# Reading a minibinder interface on a winged helix-turn-helix regulator

A tyrosine stands out on a strand of this target, next to a tryptophan, in a site that also takes in a helix face and several loops. The target is a winged helix-turn-helix transcriptional regulator from Bacillota, possibly a single domain of it, and the binder is a 90-residue minibinder. Nothing here is measured in an assay: the structures and all effects on binding are a model's predictions.

Target sequence: MRIGTEKRRRKFGEGTEKNRHIELNDTQKRILNFLSDDPNLSAVRLAEQLGISSRNVEKNIKKLKEYGILIRHGSPKNGYWEIVVEN

Starting binder: SEEQAAFLDYRQYNNIVGNAKNIIKKQEAEGEKELSPEIQKRLERLLKRVGYKLDGVKTVEDLKEVVREFRRKKRRAKRRLERLEREANQ

Modelled complex:
């Protein structure tokens, strides 16, 4: 079996493409589903929609922020979510 | 994985559409036809990440045309994601 050789091209800092390759768990994917449909959704309402604890939601949002996939803009109450995919 | 990259692409396009639609809804409720500089800056940030230049988009009607364009991109990304998910379950 031959897998095509994938020689690194002119990419420096391979870590700069991490968020596209980070494996997400099901809860994290569900969070992104809801926030993509309603970017104004608060974490409290998100927990209600998912049917899980606010602590679990906050833990996963923190990880998504650390991955660089999720950014909160504006005030804590009246902001919005941006989903970021970096190349 | 290829499936996860497709998932993220779809969600990014959907997030752009969602943000733009929320802006349109608010502007229409307030009777505002022009996009404020603050709103233009928000849209510029969102669209820059996908290489879209927010050139000549000044009104709510202009933004509606951007939404239509990104709905097409979103639909294509969703079909790709669904195909990859189906193949992963075989």
């Amino acid at each position: 079996m031959r897998i095509g050789t994938e020689k690194r091209r002119r990419k420096f800092g391979e870590g700069t493409e991490k968020n596209r390759h980070i494996e997400l768990n099901d809860t994290q994917k569900r969070i992104l589903n809801f926030l993509s449909d309603d970017p104004n959704l608060s974490a409290v309402r998100l927990a209600e929609q998912l049917g899980i604890s606010s602590r679990n939601v906050e833990k996963n949002i923190k990880k998504l922020k650390e991955y660089g996939i999720l950014i909160r803009h504006g005030s804590p109450k009246n902001g919005y979510w941006e989903i970021v995919v970096e190349n | 994985s290829e499936e996860q990259a497709a998932f993220l692409d779809y969600r990014q396009y959907n997030n752009i559409v969602g943000n733009a639609k929320n802006i349109i809804k608010k502007q229409e409720a307030e009777g505002e036809k022009e996009l404020s500089p603050e709103i233009q800056k928000r849209l510029e940030r969102l669209l820059k990440r996908v290489g879209y230049k927010l050139d000549g988009v000044k009104t709510v009607e202009d933004l509606k045309e951007v939404v239509r364009e990104f709905r097409r991109k979103k639909r294509r990304a969703k079909r790709r994601l669904e195909r990859l998910e189906r193949e992963a379950n075989q």

The binder's helix 1 runs from the target's R20 and L24, past L32 and S36, to P39. Helix 2 and the following loop meet the target's H73, Y80 and E82 to E86. Each mutant is built on the current lead, initially the starting design, and compared with it.

## Helix 1 and the target's strand and loops

The N15D, N19T mutant is predicted to be strongly deleterious. Both binder asparagines hydrogen-bond to the target's backbone at W81, and N15 also bonds to that of I83. Aspartate cannot donate a hydrogen bond as an amide does, and threonine has less reach. Either could matter, but the model cannot place this mutant reliably.

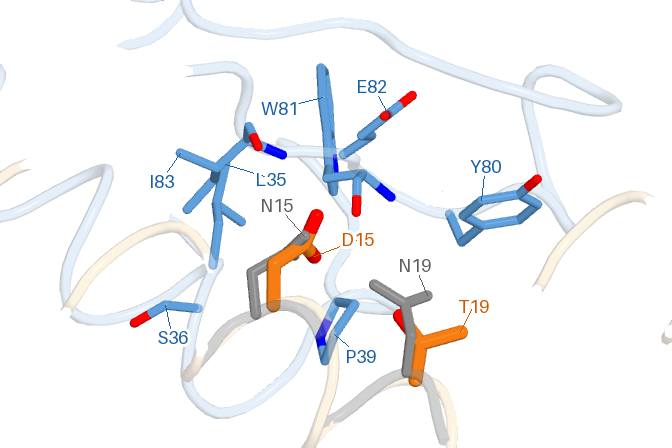
N15D and N19T, laid onto the earlier pose near the target's W81 and I83, with old side chains gray, new ones orange and target residues blue. Dashes in these pictures mark polar contacts in a single prediction; a bond that most other predictions lack is treated as absent in the text.

L8Y with Q12M is expected to give a weaker binder. The binder's L8 lies against the target's R20, I69 and V85, and its Q12 also touches V85. Tyrosine adds bulk and methionine removes a polar tip, but with the pose uncertain, neither can be singled out.

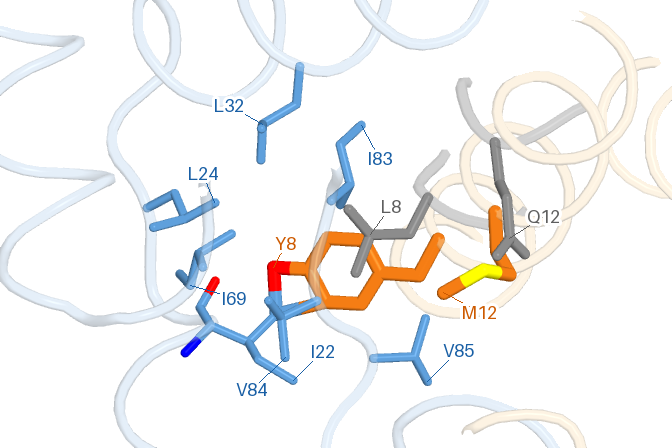
L8Y and Q12M beside the target's L24, I69 and V85.

Combining Q4R and R49I brings a large predicted loss. The binder's Q4 rests on the target's E23 and L24, while its R49 forms salt bridges with E82 and E86. Isoleucine cannot pair with those acids, and arginine adds length and charge at position 4. No dependable pose shows which matters more.

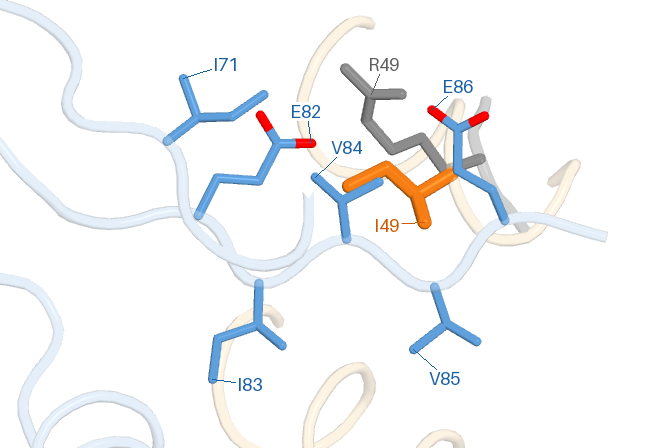
R49I laid onto the earlier pose, near the target's E82, V84 and E86.

F7I together with R42L is expected to hurt. The binder's F7 spreads its ring over K29, L32 and N33 of the target helix, and its R42 leans on the target's Y80. Branched aliphatic side chains may cover these surfaces less well, though the new contacts cannot be read with confidence.

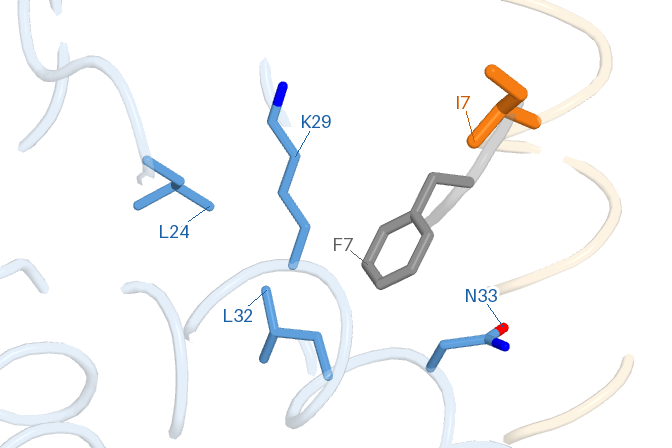
F7I beside the target's K29, L32 and N33.

The Q4N, L8T mutant is much less likely to bind, by the model. Both edits shrink side chains early in helix 1, and threonine brings a hydroxyl to where leucine meets the target's nonpolar I69 and V85. Poorer packing is a plausible cause, but the mutant's position is unresolved.

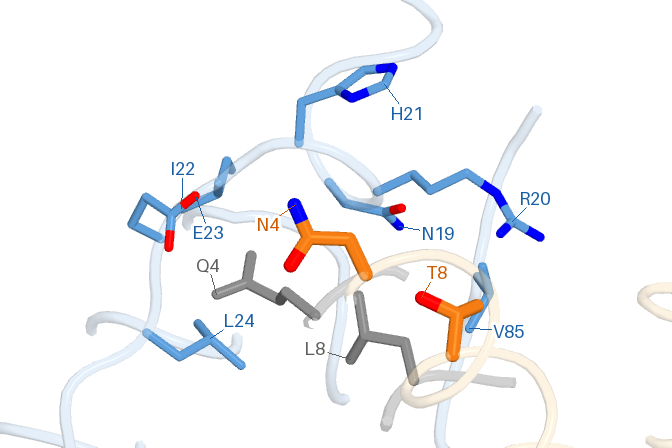
Q4N and L8T laid onto the earlier pose, near the target's R20, E23, L24 and V85.

For F7R plus Q12R, the prediction is a large loss. Charged groups replace the ring beside the target's K29 and L32 and the neutral amide on its V85. Repulsion from K29 or the cost of burying charge might be responsible; the model offers no trustworthy pose to check.

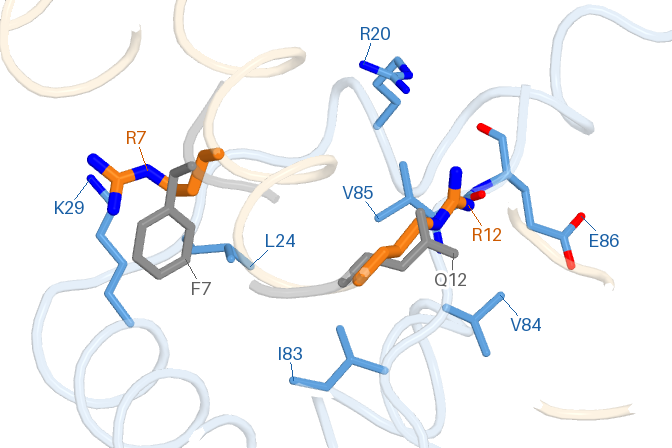
F7R and Q12R laid onto the earlier pose, with the target's K29 and V85.

Q4K paired with R45E is predicted to be highly deleterious. Lysine replaces the glutamine on the target's E23 and L24, and the charge is reversed where helix 2 touches its H73. A glutamate there may be unwelcome near the target's acidic E82, although the placement is too uncertain to tell.

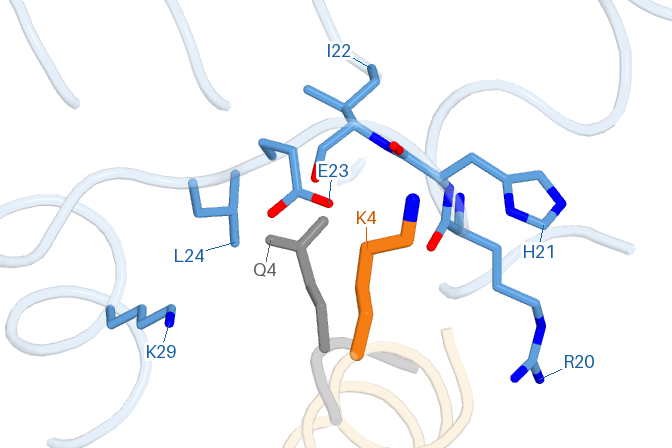
Q4K laid onto the earlier pose, near the target's E23 and L24.

Q12V alone is expected to weaken binding. The binder's glutamine lies on the target's V85, and the valine mutant has no well-defined pose. A nonpolar neighbor evidently does not guarantee that a nonpolar residue will suit: glutamine's reach, polar tip or greater helix propensity may be needed.

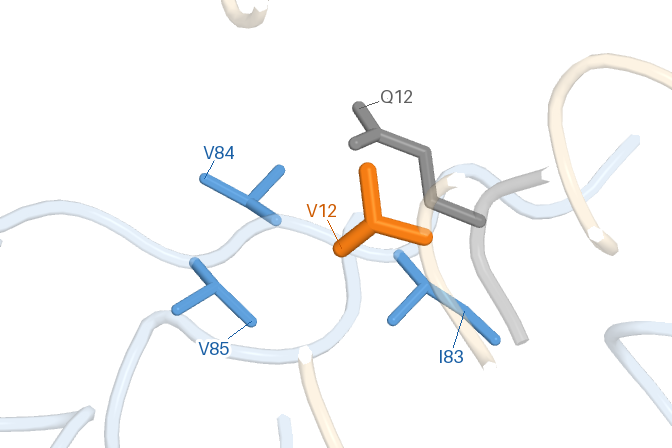
Q12V beside the target's I83, V84 and V85.

## Around the target's Y80 and P39

R42V is predicted to be neutral. Valine touches the target's Y80 as arginine does, although the binder's S1 loses its backbone hydrogen bond to the target's E23. Position 42 apparently does not depend on charge here. The starting design remains the current lead.

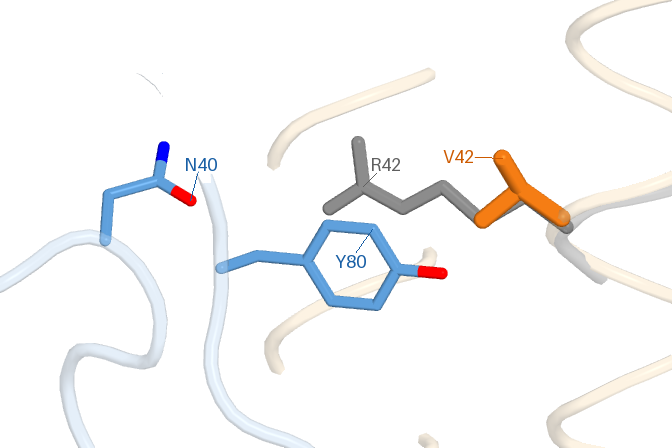
R42V near the target's N40 and Y80.

With G18A and V50P, the model predicts a large gain. The binder's G18 only grazes the target's S36 and P39, whereas alanine's methyl group settles against P39. Position 50, in a binder loop, makes no lasting target contact as either residue. Alanine may fill a gap and steady helix 1, and proline may stiffen the loop, but their shares cannot be separated. Both are carried into the current lead.

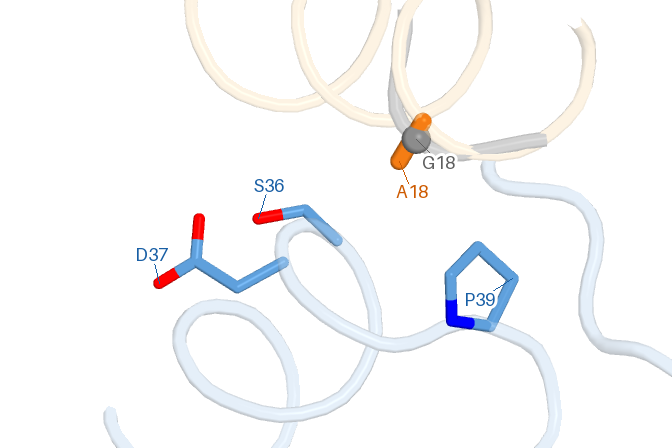
G18A next to the target's S36, D37 and P39.

## Helix 1 against the target's nonpolar patches

L8F is expected to be a much weaker binder. Phenylalanine keeps leucine's contacts with the target's R20, I69 and V85 and adds L24, but the binder moves. Its R11 and R45 lose hydrogen bonds to the target's S36 and Y80, respectively, and its R49 leaves V84. The ring seems too bulky, gaining local contact at the expense of the wider fit.

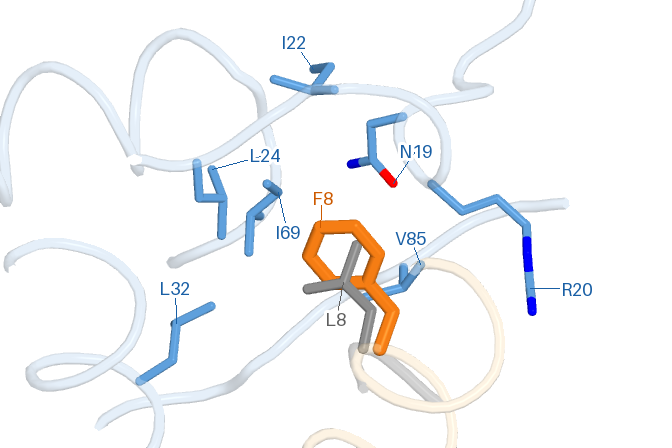
L8F among the target's R20, L24, I69 and V85.

R11I with N19Q is predicted to be beneficial. The binder's R11 hydrogen-bonds to the target's N33 and S36 and pairs with D37; isoleucine gives up those bonds and reaches the nonpolar L32 and I83. Q19 keeps the contact with the target's P39 and trades the W81 backbone bond for packing on Y80.

As the pose adjusts, the binder's R42 gains a hydrogen bond to Y80, its Q4 leaves E23, and its R49 loses the E86 salt bridge. Better burial of nonpolar surface may outweigh the lost bonds, though neither edit is isolated. This mutant becomes the current lead.

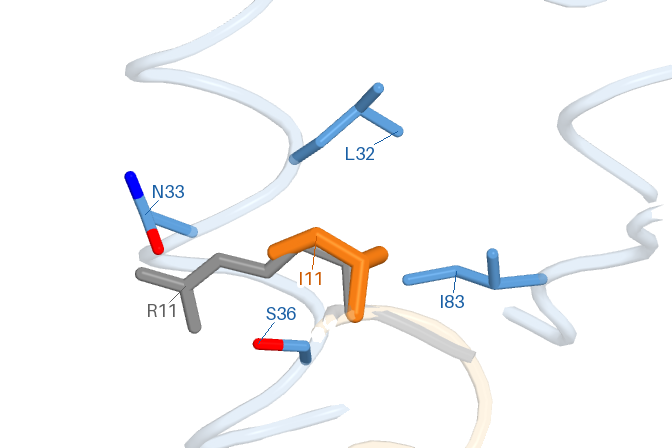
R11I, with the old binder laid onto the new pose, by the target's L32, N33, S36 and I83.

Y10Q gives a predicted loss. The binder's tyrosine merely brushes the target's N33 and D37, and glutamine brushes only N33. The binder shifts, bringing its F7 onto N33. These contacts do not explain the result.

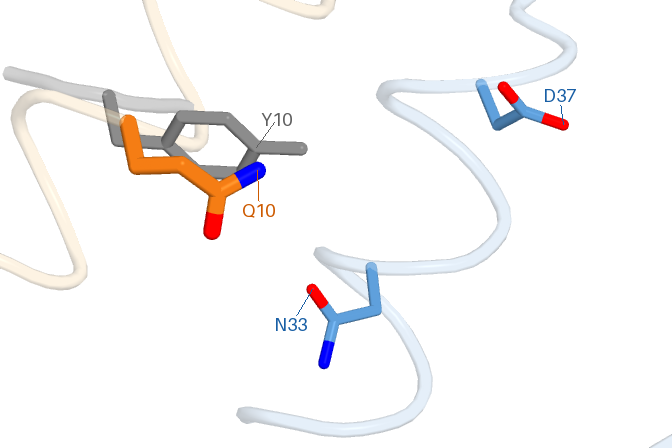
Y10Q near the target's N33 and D37.

Q19M is expected to make little difference. Methionine lies on the target's P39 and Y80 just as glutamine does, despite a change in pose. Length and packing therefore seem more relevant than the amide, and the current lead keeps Q19.

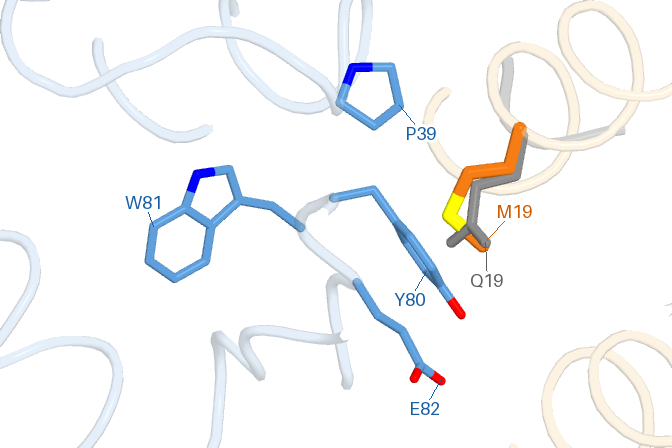
Q19M beside the target's P39 and Y80.

The F7L, G51N mutant is less likely to bind, by the model. Leucine retains the target's K29 but loses L32, and binder position 51 gives up a faint contact with the target's T5. The binder moves: its Q4 gains K29, but N15 loses the W81 backbone bond, and A18 and L46 come away from P39 and E82. The ring may help seat the helix, though the loop edit could also contribute.

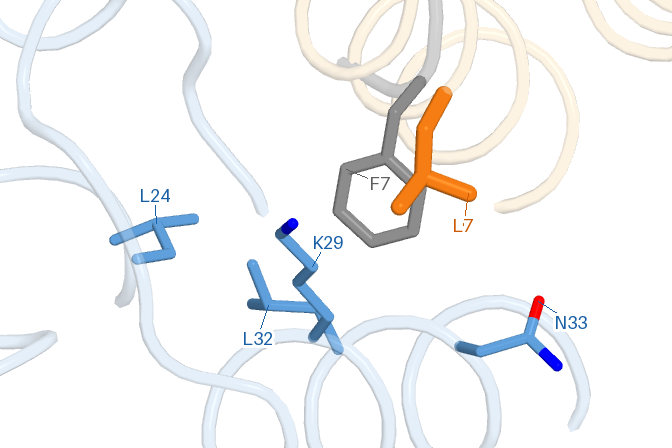
F7L beside the target's K29, L32 and N33.

I11V is expected to help. Valine keeps isoleucine's contacts with the target's L32, S36 and I83 and drops N33 as the pose changes. The smaller side chain may cover the nonpolar patch with less crowding of its polar rim. V11 joins the current lead.

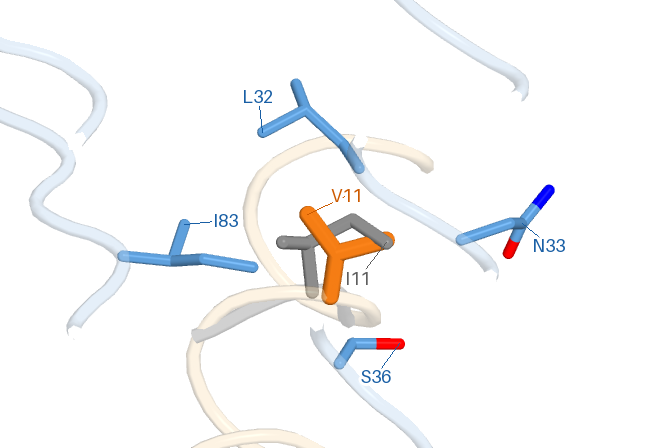
I11V against the target's L32, N33, S36 and I83.

## The polar margins and the helix 1 core

R49K is predicted to be neutral. In the current lead, the binder's R49 touches the target's V84 and again pairs with E86, while lysine only skims E82, V84 and N87. That salt bridge appears dispensable, perhaps because it is exposed to water. R49 stays.

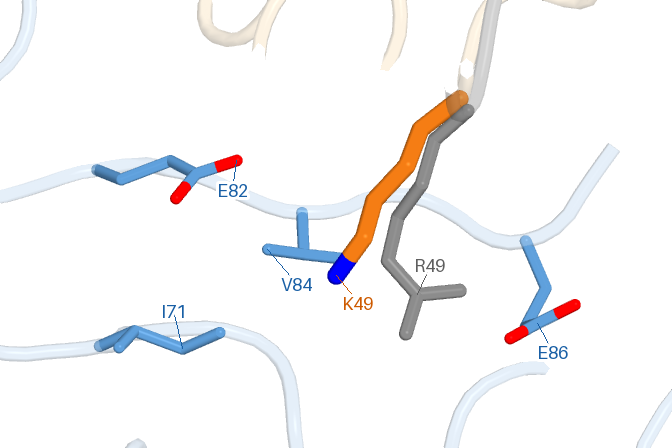
R49K near the target's E82, V84 and E86.

V11I combined with N14S is predicted to be deleterious. Isoleucine touches the same target residues as valine. Serine preserves asparagine's hydrogen bonds to the target's S36 and D37 and adds one to the S36 backbone, while the binder's R45 loses its bond to H73. Undoing the favorable I11V edit could account for the loss, so serine's own effect is unclear.

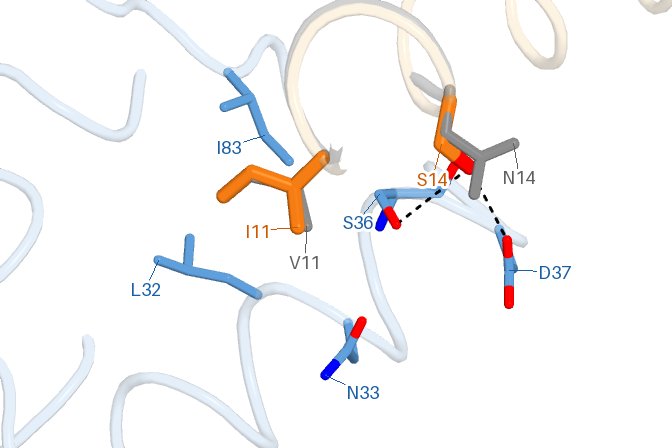
V11I and N14S beside the target's L32, S36, D37 and I83.

L8G with R42H produces a large predicted loss. Glycine abandons the target's R20 and scarcely reaches V85, whereas histidine keeps arginine's packing and hydrogen bond with Y80. Elsewhere, the binder's Q12 gains the target's V84, but its N15 and L46 lose E82. An emptied pocket and a floppier helix make L8G the likelier cause, although the edits are not separated.

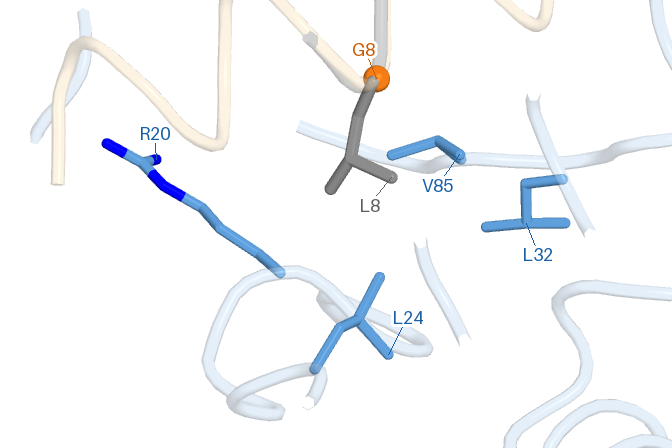
L8G with the target's R20, L24, L32 and V85.

## What the target asks of a binder

The best design overall carries R11V, G18A, N19Q and V50P. It has a confidently modelled interface and is predicted to be a much stronger binder than the starting design.

Final binder: SEEQAAFLDYVQYNNIVAQAKNIIKKQEAEGEKELSPEIQKRLERLLKRPGYKLDGVKTVEDLKEVVREFRRKKRRAKRRLERLEREANQ

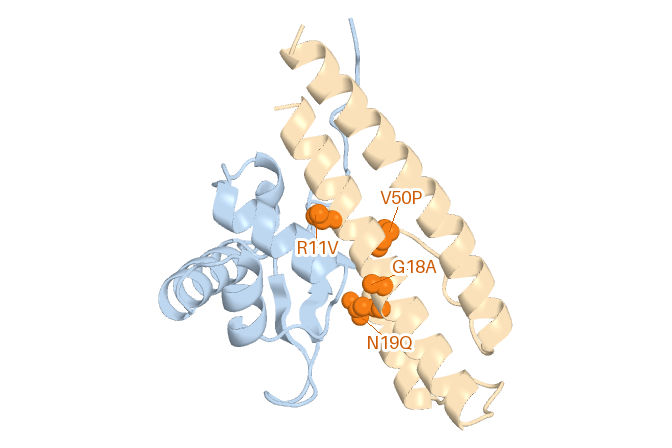
The final complex, with the target pale blue, the binder pale orange and side chains that differ from the start as orange spheres.

The predictions favor a closely fitted nonpolar face on binder helix 1: phenylalanine at 7 over the target's K29 and L32, leucine at 8 against R20 and V85, and a compact valine at 11 on L32 and I83. Position 8 looks especially sensitive to size, since every mutant that enlarges or shrinks it fares worse, although only L8F is tested alone. Near the target's P39 and Y80, the model favors alanine at 18, introduced along with the loop proline at 50, and a long, uncharged side chain at 19.

Polar binder residues frame this face. Q4, Q12 and N15 hydrogen-bond to the target's backbone, N14 bonds to its S36 and D37, and D9 pairs with its R20. R45 links the target's H73, Y80 and E82. The predictions support keeping these, though only Q12 is changed on its own and D9 is untested. Y10 is also worth retaining despite its faint contacts. Positions 42 and 49 seem more forgiving, accepting valine and lysine, respectively.

The predictions argue against an aromatic ring at 8, valine at 12 and glutamine at 10. More tentatively, because the evidence comes from paired edits, they disfavor removing the ring at 7, introducing positive charge at 4, 7 or 12, and placing an acid at 15 or 45.